Researcher: The target is a response regulator from Sphingomonadales, possibly just one domain of it.

Target sequence: MRPPGGSTIHTIPLYLVEDDPAVALSLGALLRVDNLLTHHFASADLFLAALESIPPGCVLMDIHMAGTDGIAALQMLRERGRPWPVIIMTGCPDEHTEQLARSCGAVEFLYKPFGREELIRAINEVLPLVPLEQVSSPA

Starting binder sequence: SIEIFEKLGFSEEEMKAMGEEFLKFLKKKKKEDPEKAEKYAFLIQTLEFLLEEGLYILAAILTYEYQQ

Folding the sequences together gives this model.
Amino acid sequence: MRPPGGSTIHTIPLYLVEDDPAVALSLGALLRVDNLLTHHFASADLFLAALESIPPGCVLMDIHMAGTDGIAALQMLRERGRPWPVIIMTGCPDEHTEQLARSCGAVEFLYKPFGREELIRAINEVLPLVPLEQVSSPA
Amino acid sequence: SIEIFEKLGFSEEEMKAMGEEFLKFLKKKKKEDPEKAEKYAFLIQTLEFLLEEGLYILAAILTYEYQQ
């Protein structure tokens, strides 16, 4: 029997929306420790442009980015009918901004810089919220 | 990528040394450039974790990818 949690986490896409290449490299390396591969998008605009071609997954989204910021991206994701779990990453805790992000549907927050244990815990907590792909009917 | 890096045949000791040298470089850069200190701090924290856990292949890959 395969471990219950390991198989699920390996098959659900993990999208990293982060414009700082050093942060993106760091997070990619941490996730590789647990055999998790990320699909990195260097901007929210690139991520949003890809929505029609990518399957449901868990989103790690930086809040402060050039162009479309993370809150705006979250709003647009919801407006386009994607209830994908979004974990907001921020280096500057701000109570008003966090309340706004939660009102838009953010399900968790990570405060940069964070370690592997905190990252993996957050992902595992929100992973059950990822919509399942439609399974072919046995009929 | 990992597969290519492994085929080059670096020893575990070489990969550890690559990571340790990169760590010294990042700590120097963080001190020299306070405007980018948060960026370097994230890399330093990640690299320290990898080296402490003996994950030298991943430390070497992080080093290599940063240089690209």
């Amino acid at each position: 029997m395969r471990p219950p949690g390991g198989s699920t986490i390996h098959t659900i896409p993990l999208y990293l929306v982060e414009d700082d290449p050093a942060v993106a490299l760091s997070l990619g390396a941490l996730l590789r420790v647990d055999n998790l591969l990320t699909h990195h998008f260097a901007s929210a605009d690139l991520f949003l442009a890809a929505l029609e071609s990518i399957p449901p997954g868990c989103v790690l989204m930086d809040i402060h980015m050039a162009g479309t910021d993370g809150i705006a991206a979250l709003q647009m994701l919801r407006e386009r009918g994607r209830p994908w779990p979004v974990i907001i990453m921020t280096g500057c805790p701000d109570e008003h901004t966090e309340q706004l992000a939660r009102s838009c549907g953010a399900v968790e927050f990570l405060y940069k810089p964070f370690g592997r244990e905190e990252l993996i815990r957050a992902i595992n907590e929100v992973l059950p919220l990822v919509p399942l792909e439609q399974v072919s009917s046995p009929a | 990528s990992i597969e290519i890096f492994e085929k080059l045949g670096f020893s575990e000791e070489e990969m550890k040394a690559m990571g340790e040298e990169f760590l010294k470089f990042l700590k120097k850069k963080k001190k020299e450039d306070p405007e980018k200190a948060e960026k370097y701090a994230f890399l330093i924290q990640t690299l320290e974790f990898l080296l402490e856990e003996g994950l030298y292949i991943l430390a070497a890959i992080l080093t290599y990818e940063y240089q690209q």

Modeller: All the structures and outcomes here come from a structural model, so they are plausible predictions that no experiment has confirmed.

Researcher: The first step is F42->Y, in the binder's third helix. How does it fare?

Modeller: It ranks lower than the parent sequence, meaning the best design so far. F42 lies against the target's V23, S26, L27, K112, P113 and F114, whereas the tyrosine variant has no reliable placement. This largely nonpolar site probably has little room for an added hydroxyl.

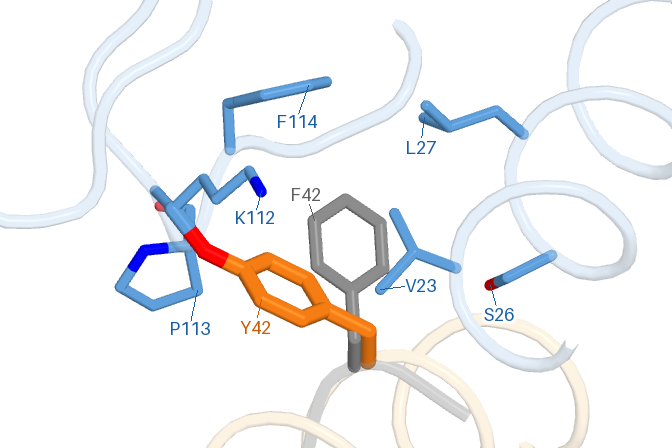
F42->Y near target V23, L27, P113 and F114, with the old side chain gray, the new one orange and target residues blue. In every panel, a dashed line is a polar contact in that particular model; some don't hold up in repeat predictions, and the text doesn't count them.

Researcher: What about F49->M, further along that helix?

Modeller: That comes out behind in the prediction. F49 covers the target's L30, V33 and R116, and with methionine the model cannot settle on a complex. A flexible chain may be a poor substitute for a broad, rigid ring here.

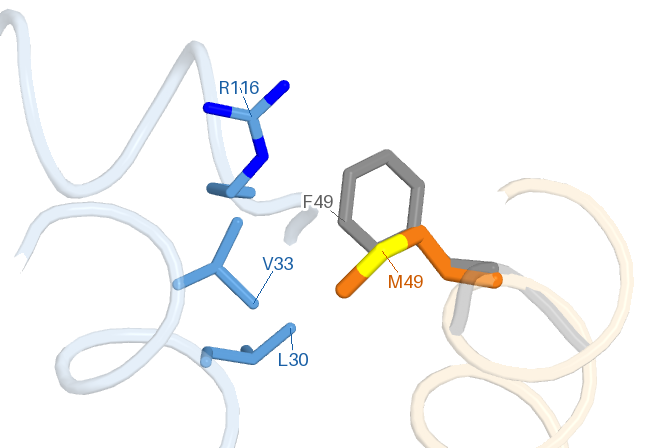
F49->M beside target L30, V33 and R116.

Researcher: And F42->W/F49->Q/L50->I/E65->L together?

Modeller: The combination ranks lower, with an uncertain pose. It replaces both interface phenylalanines, alters L50, which only grazes target A29 and V33, and removes the charge that pairs E65, in the fourth helix, with target R32. No single change can be blamed.

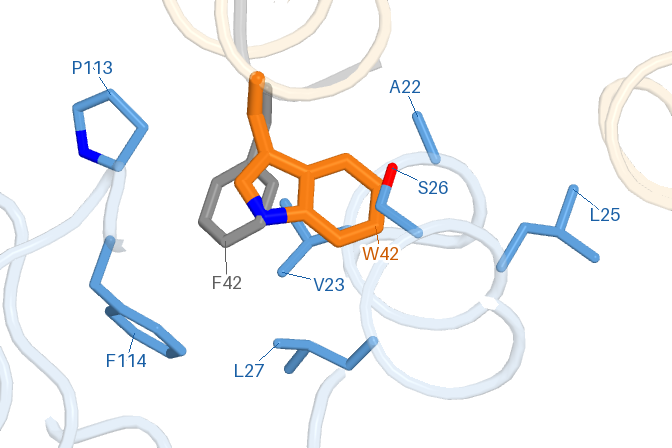
F42->W laid onto the parent's pose, near target V23, L27, P113 and F114.

Researcher: What does F42->P/L62->Q do?

Modeller: It falls behind the parent sequence, and no dependable complex emerges. Proline removes the ring at 42 and tends to disrupt helices, while glutamine puts a polar group where L62 meets target L25. Either could hurt.

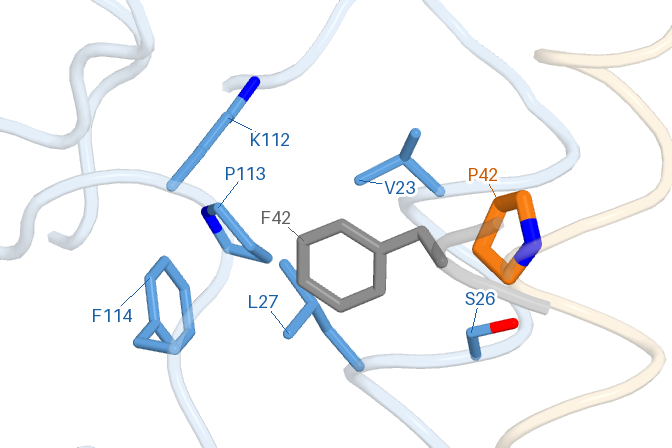
F42->P near target V23, L27, P113 and F114.

Researcher: How about L62->G alone, in the fourth helix?

Modeller: This ranks lower, and the binder's placement is doubtful. Glycine has no side chain to rest on target L25 and makes a helix more flexible, so both packing and shape may suffer.

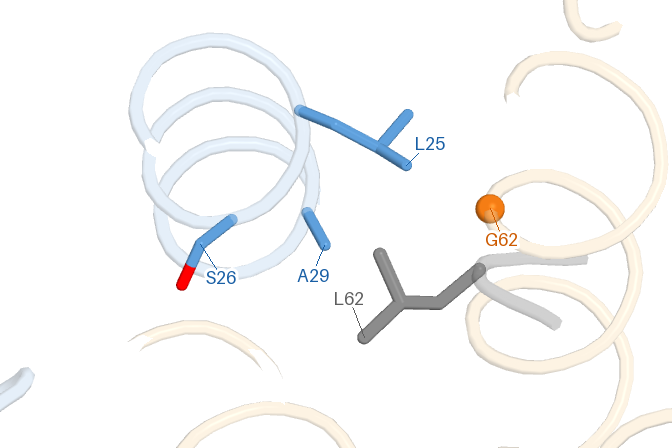
L62->G beside target L25, S26 and A29.

Researcher: What happens with L55->F, in the loop between those helices?

Modeller: It comes out about level, so the parent sequence stays. Leucine and phenylalanine both touch target V33, and the larger side chain finds no new partner.

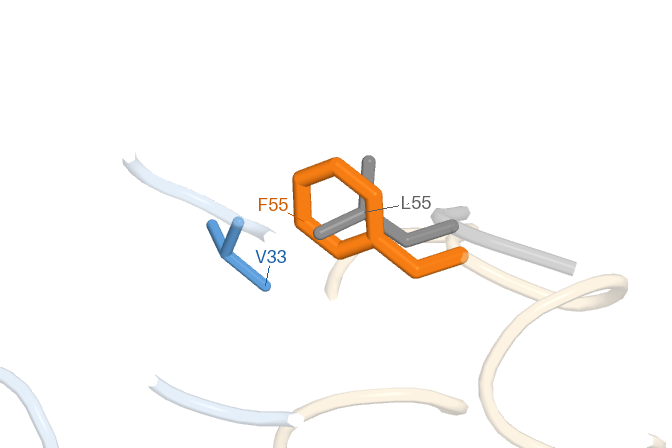
L55->F beside target V33.

Researcher: And F49->Y?

Modeller: Tyrosine comes out ahead in the prediction and is carried forward. The ring stays on target V33 and R116 but loses L30, while the binder's K39 gains contact with target D20. These shifts don't clearly explain the improvement.

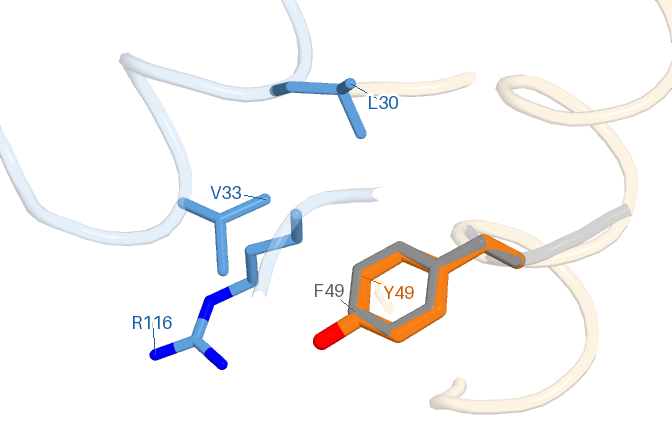
F49->Y beside target L30, V33 and R116.

Researcher: With Y49 in place, how does K39->R/L62->F do?

Modeller: It ranks far higher and becomes the parent sequence. In the third helix, K39 simply lay against target D20 and A22, whereas R39 keeps A22 and forms a salt bridge with D20. F62 retains the leucine's contacts with target L25 and A29 and also reaches S26.

Elsewhere, the binder's T46 gains a hydrogen bond to the backbone of target S26, and Y49 regains target L30 and hydrogen-bonds to R116. Binder F42 loses target S26, and binder L58 leaves target R32 and V33. Charge pairing and broader packing could both help, but the two changes arrive together, so neither gets the credit alone.

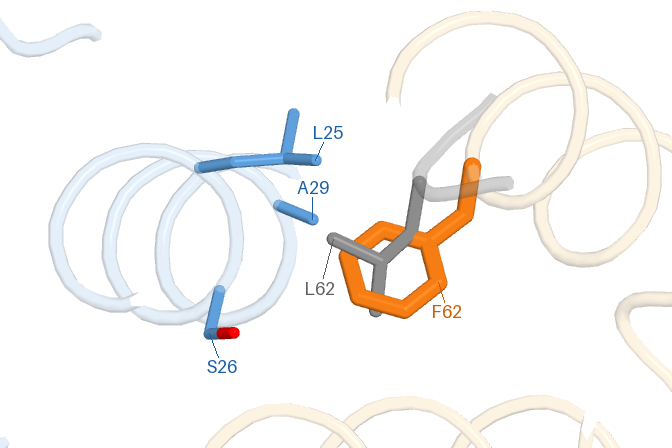
L62->F beside target L25, S26 and A29.

Researcher: What of Q45->E, in the third helix?

Modeller: It comes out far behind. Q45 hydrogen-bonds to the backbone of target F114 and touches G115, while glutamate holds no lasting contact. The hydrogen bonds from binder L43 and T46 to target S26 disappear too, as does Y49's contact with target L30. A negative charge is probably unwelcome beside this target loop, and seems to unsettle the neighbouring contacts.

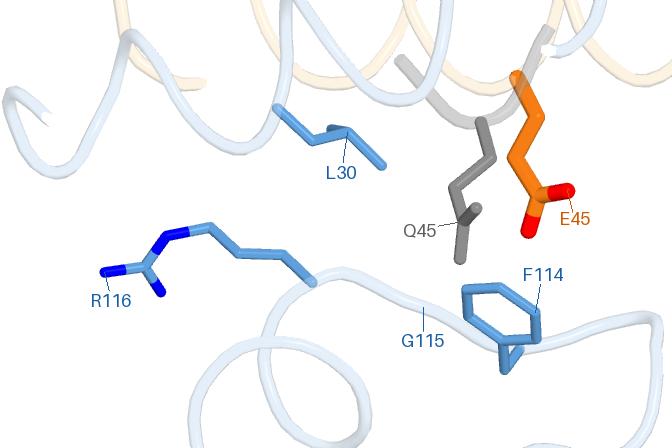
Q45->E near target L30, F114, G115 and R116.

Researcher: How does F42->H/F62->S/E65->I/Y66->F compare?

Modeller: It ranks far lower, without a trustworthy pose. Histidine makes the ring at 42 smaller and more polar, and serine removes the ring at 62. Binder residues 62, 65 and 66 all lie on target L25 in the parent sequence, so two patches are altered at once and their effects can't be separated.

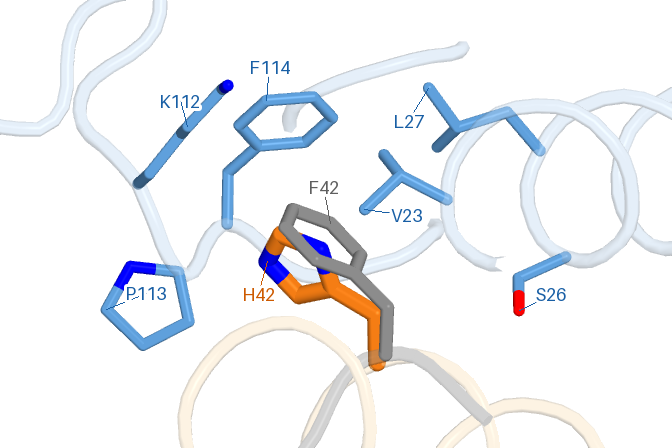
F42->H laid onto the parent's pose, near target V23, L27, P113 and F114.

Researcher: And E38->D/F42->T/Y49->W/F62->L?

Modeller: That set lands far behind, and the model cannot place it with confidence. It shortens E38, which forms a salt bridge with target K112, enlarges the ring at 49 and removes those at 42 and 62. Threonine probably leaves much of F42's site empty, though the other changes may contribute.

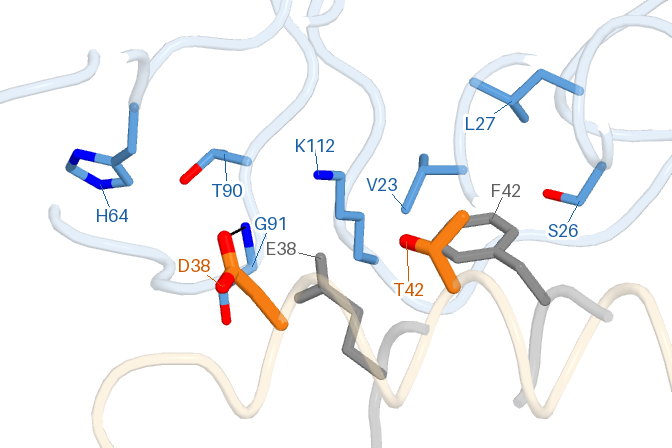
F42->T/E38->D near target V23, S26, L27 and K112.

Researcher: What about F10->I/E38->I/Q45->N/L50->F?

Modeller: This ranks higher, and all four changes are carried forward. F50 rests on target A29 and V33, where leucine only brushed V33. I38 gives up the salt bridge but still lies against target K112, whose long side chain offers nonpolar surface. N45 loses the hydrogen bond and only skims target F114, and the binder's loop residue 10 has no stable target contact before or after.

The added packing at 50 is a plausible but unisolated cause. Since the design improves without Q45's hydrogen bond, the earlier trouble with glutamate more likely reflects its charge.

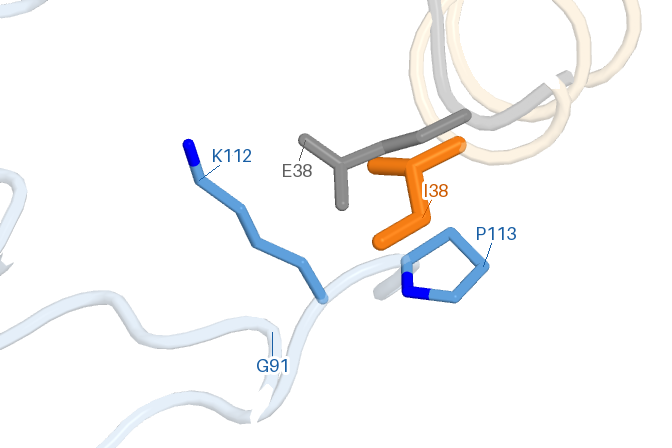
E38->I near target G91, K112 and P113.

Researcher: What is the result of R39->F?

Modeller: The variant comes out far behind, with no convincing pose. R39 pairs with target D20 and lies on A22. Phenylalanine cannot form that salt bridge and would bring a greasy ring up to an acid, which suggests that this position needs its positive charge.

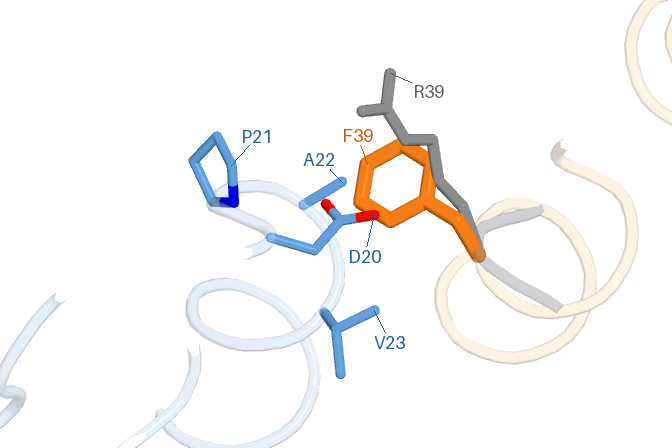
R39->F laid onto the parent's pose, near target D20, P21, A22 and V23.

Researcher: And Y49->F/F62->H?

Modeller: The pair ranks lower. F49 still covers target L30, V33 and R116 but cannot hydrogen-bond to R116. H62 keeps target L25 and S26 but loses A29. Binder T46 also stops packing against target S26, and binder Y66 leaves target L25. Either the missing hydroxyl or the more polar ring at 62 could be responsible.

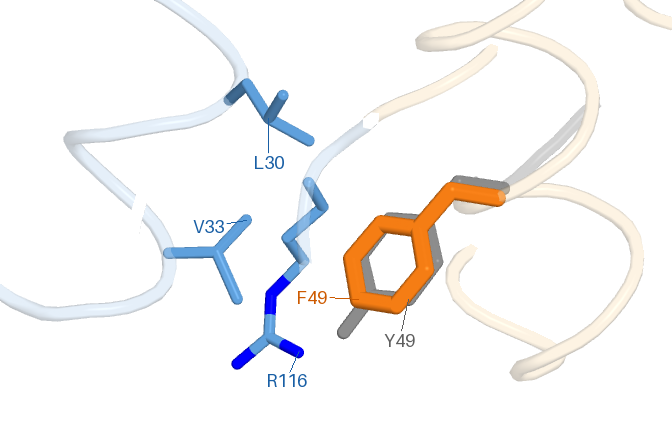
Y49->F beside target L30, V33 and R116.

Researcher: How does L43->I fare, in the third helix?

Modeller: It comes out behind. L43 sits on target A22, and its backbone hydrogen-bonds to target S26, whereas isoleucine hardly reaches either. Binder T46 loses its packing on S26, and binder E65 loses its salt bridge to target R32. Branching closer to the backbone may spoil the fit between the helices.

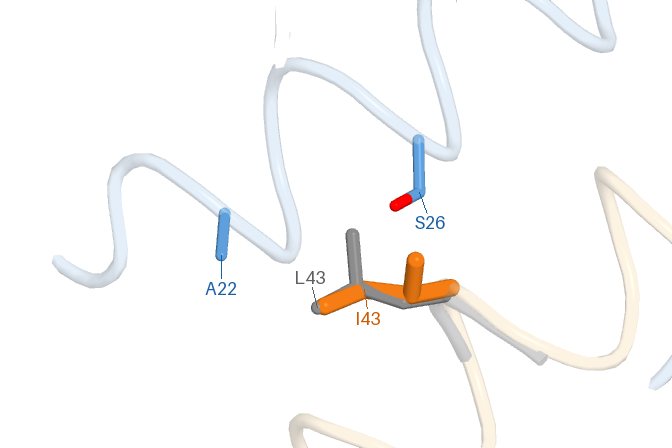
L43->I beside target A22 and S26.

Researcher: What about I38->D/F42->N/T46->A/Y49->R?

Modeller: It ranks far lower and has no reliable pose. Polar or charged side chains replace I38, F42 and Y49, and the new arginine would face the like charge of target R116. Alanine also removes the hydroxyl with which T46 bonds to target S26 and trims its reach toward L30. The damage could come from anywhere along this face.

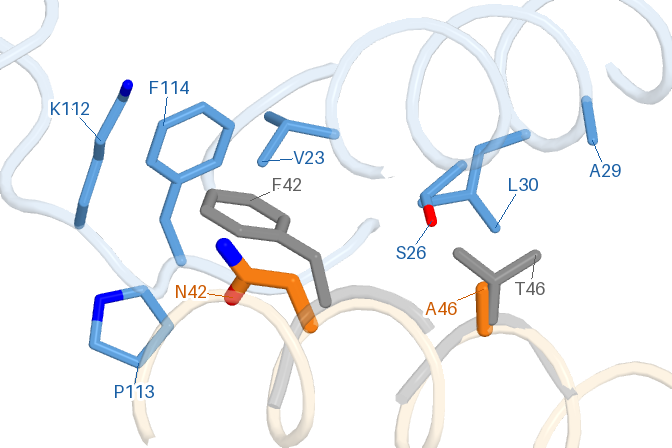
F42->N/T46->A laid onto the parent's pose, near target V23, S26, L30 and F114.

Researcher: And Y49->F by itself?

Modeller: It ranks about the same, so Y49 stays. Phenylalanine keeps the contacts with target L30, V33 and R116, and losing the hydrogen bond has little effect. The ring seems to matter more than the hydroxyl in this parent sequence, despite tyrosine's earlier advantage. That also points to histidine as the likely problem in Y49->F/F62->H.

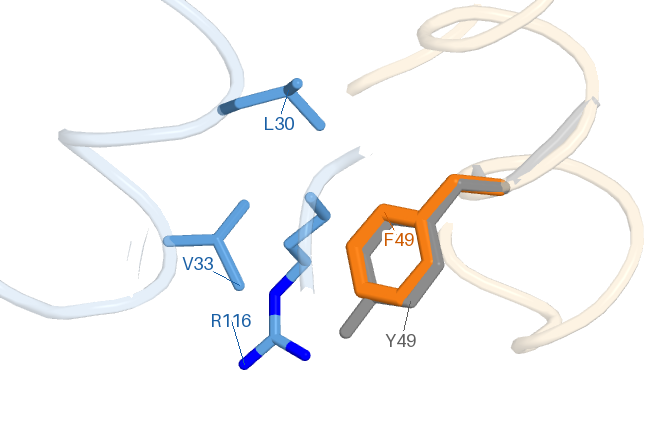
Y49->F beside target L30, V33 and R116.

Researcher: Which design is best overall?

Modeller: The one carrying F10->I/E38->I/K39->R/Q45->N/F49->Y/L50->F/L62->F. It ranks far higher than the starting binder, and its interface is predicted with confidence.

Final binder sequence: SIEIFEKLGISEEEMKAMGEEFLKFLKKKKKEDPEKAIRYAFLINTLEYFLEEGLYILAAIFTYEYQQ

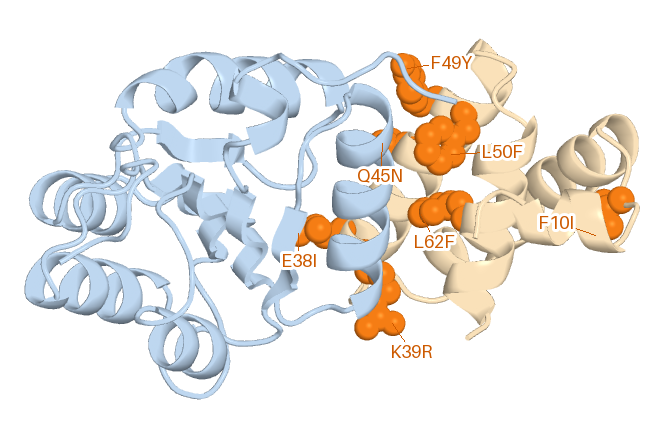
The final complex, with the target pale blue, the binder pale orange and side chains that differ from the start as orange spheres.

Researcher: What does this target want from a binder?

Modeller: The predictions favor nonpolar packing from the binder's third and fourth helices, flanked by charge pairs. They favor phenylalanine at 42, against target V23, L27, K112, P113 and F114. Every variant replacing it ranks lower, although only tyrosine appears as a lone change. Position 49 suits tyrosine or phenylalanine over target L30, V33 and R116. Phenylalanines at 50 and 62, covering target V33, A29 and L25, both come from successful combinations.

They also favor arginine at 39 opposite target D20, and leucine at 43 against target A22. The best design keeps T46 hydrogen-bonded to target S26 and E65 paired with target R32, though neither is changed alone. It does without a salt bridge at 38 or a hydrogen bond at 45.

The predictions disfavor phenylalanine at 39, a hydroxyl on the ring at 42, isoleucine at 43, glutamate at 45, methionine at 49, and glycine or, probably, polar side chains at 62.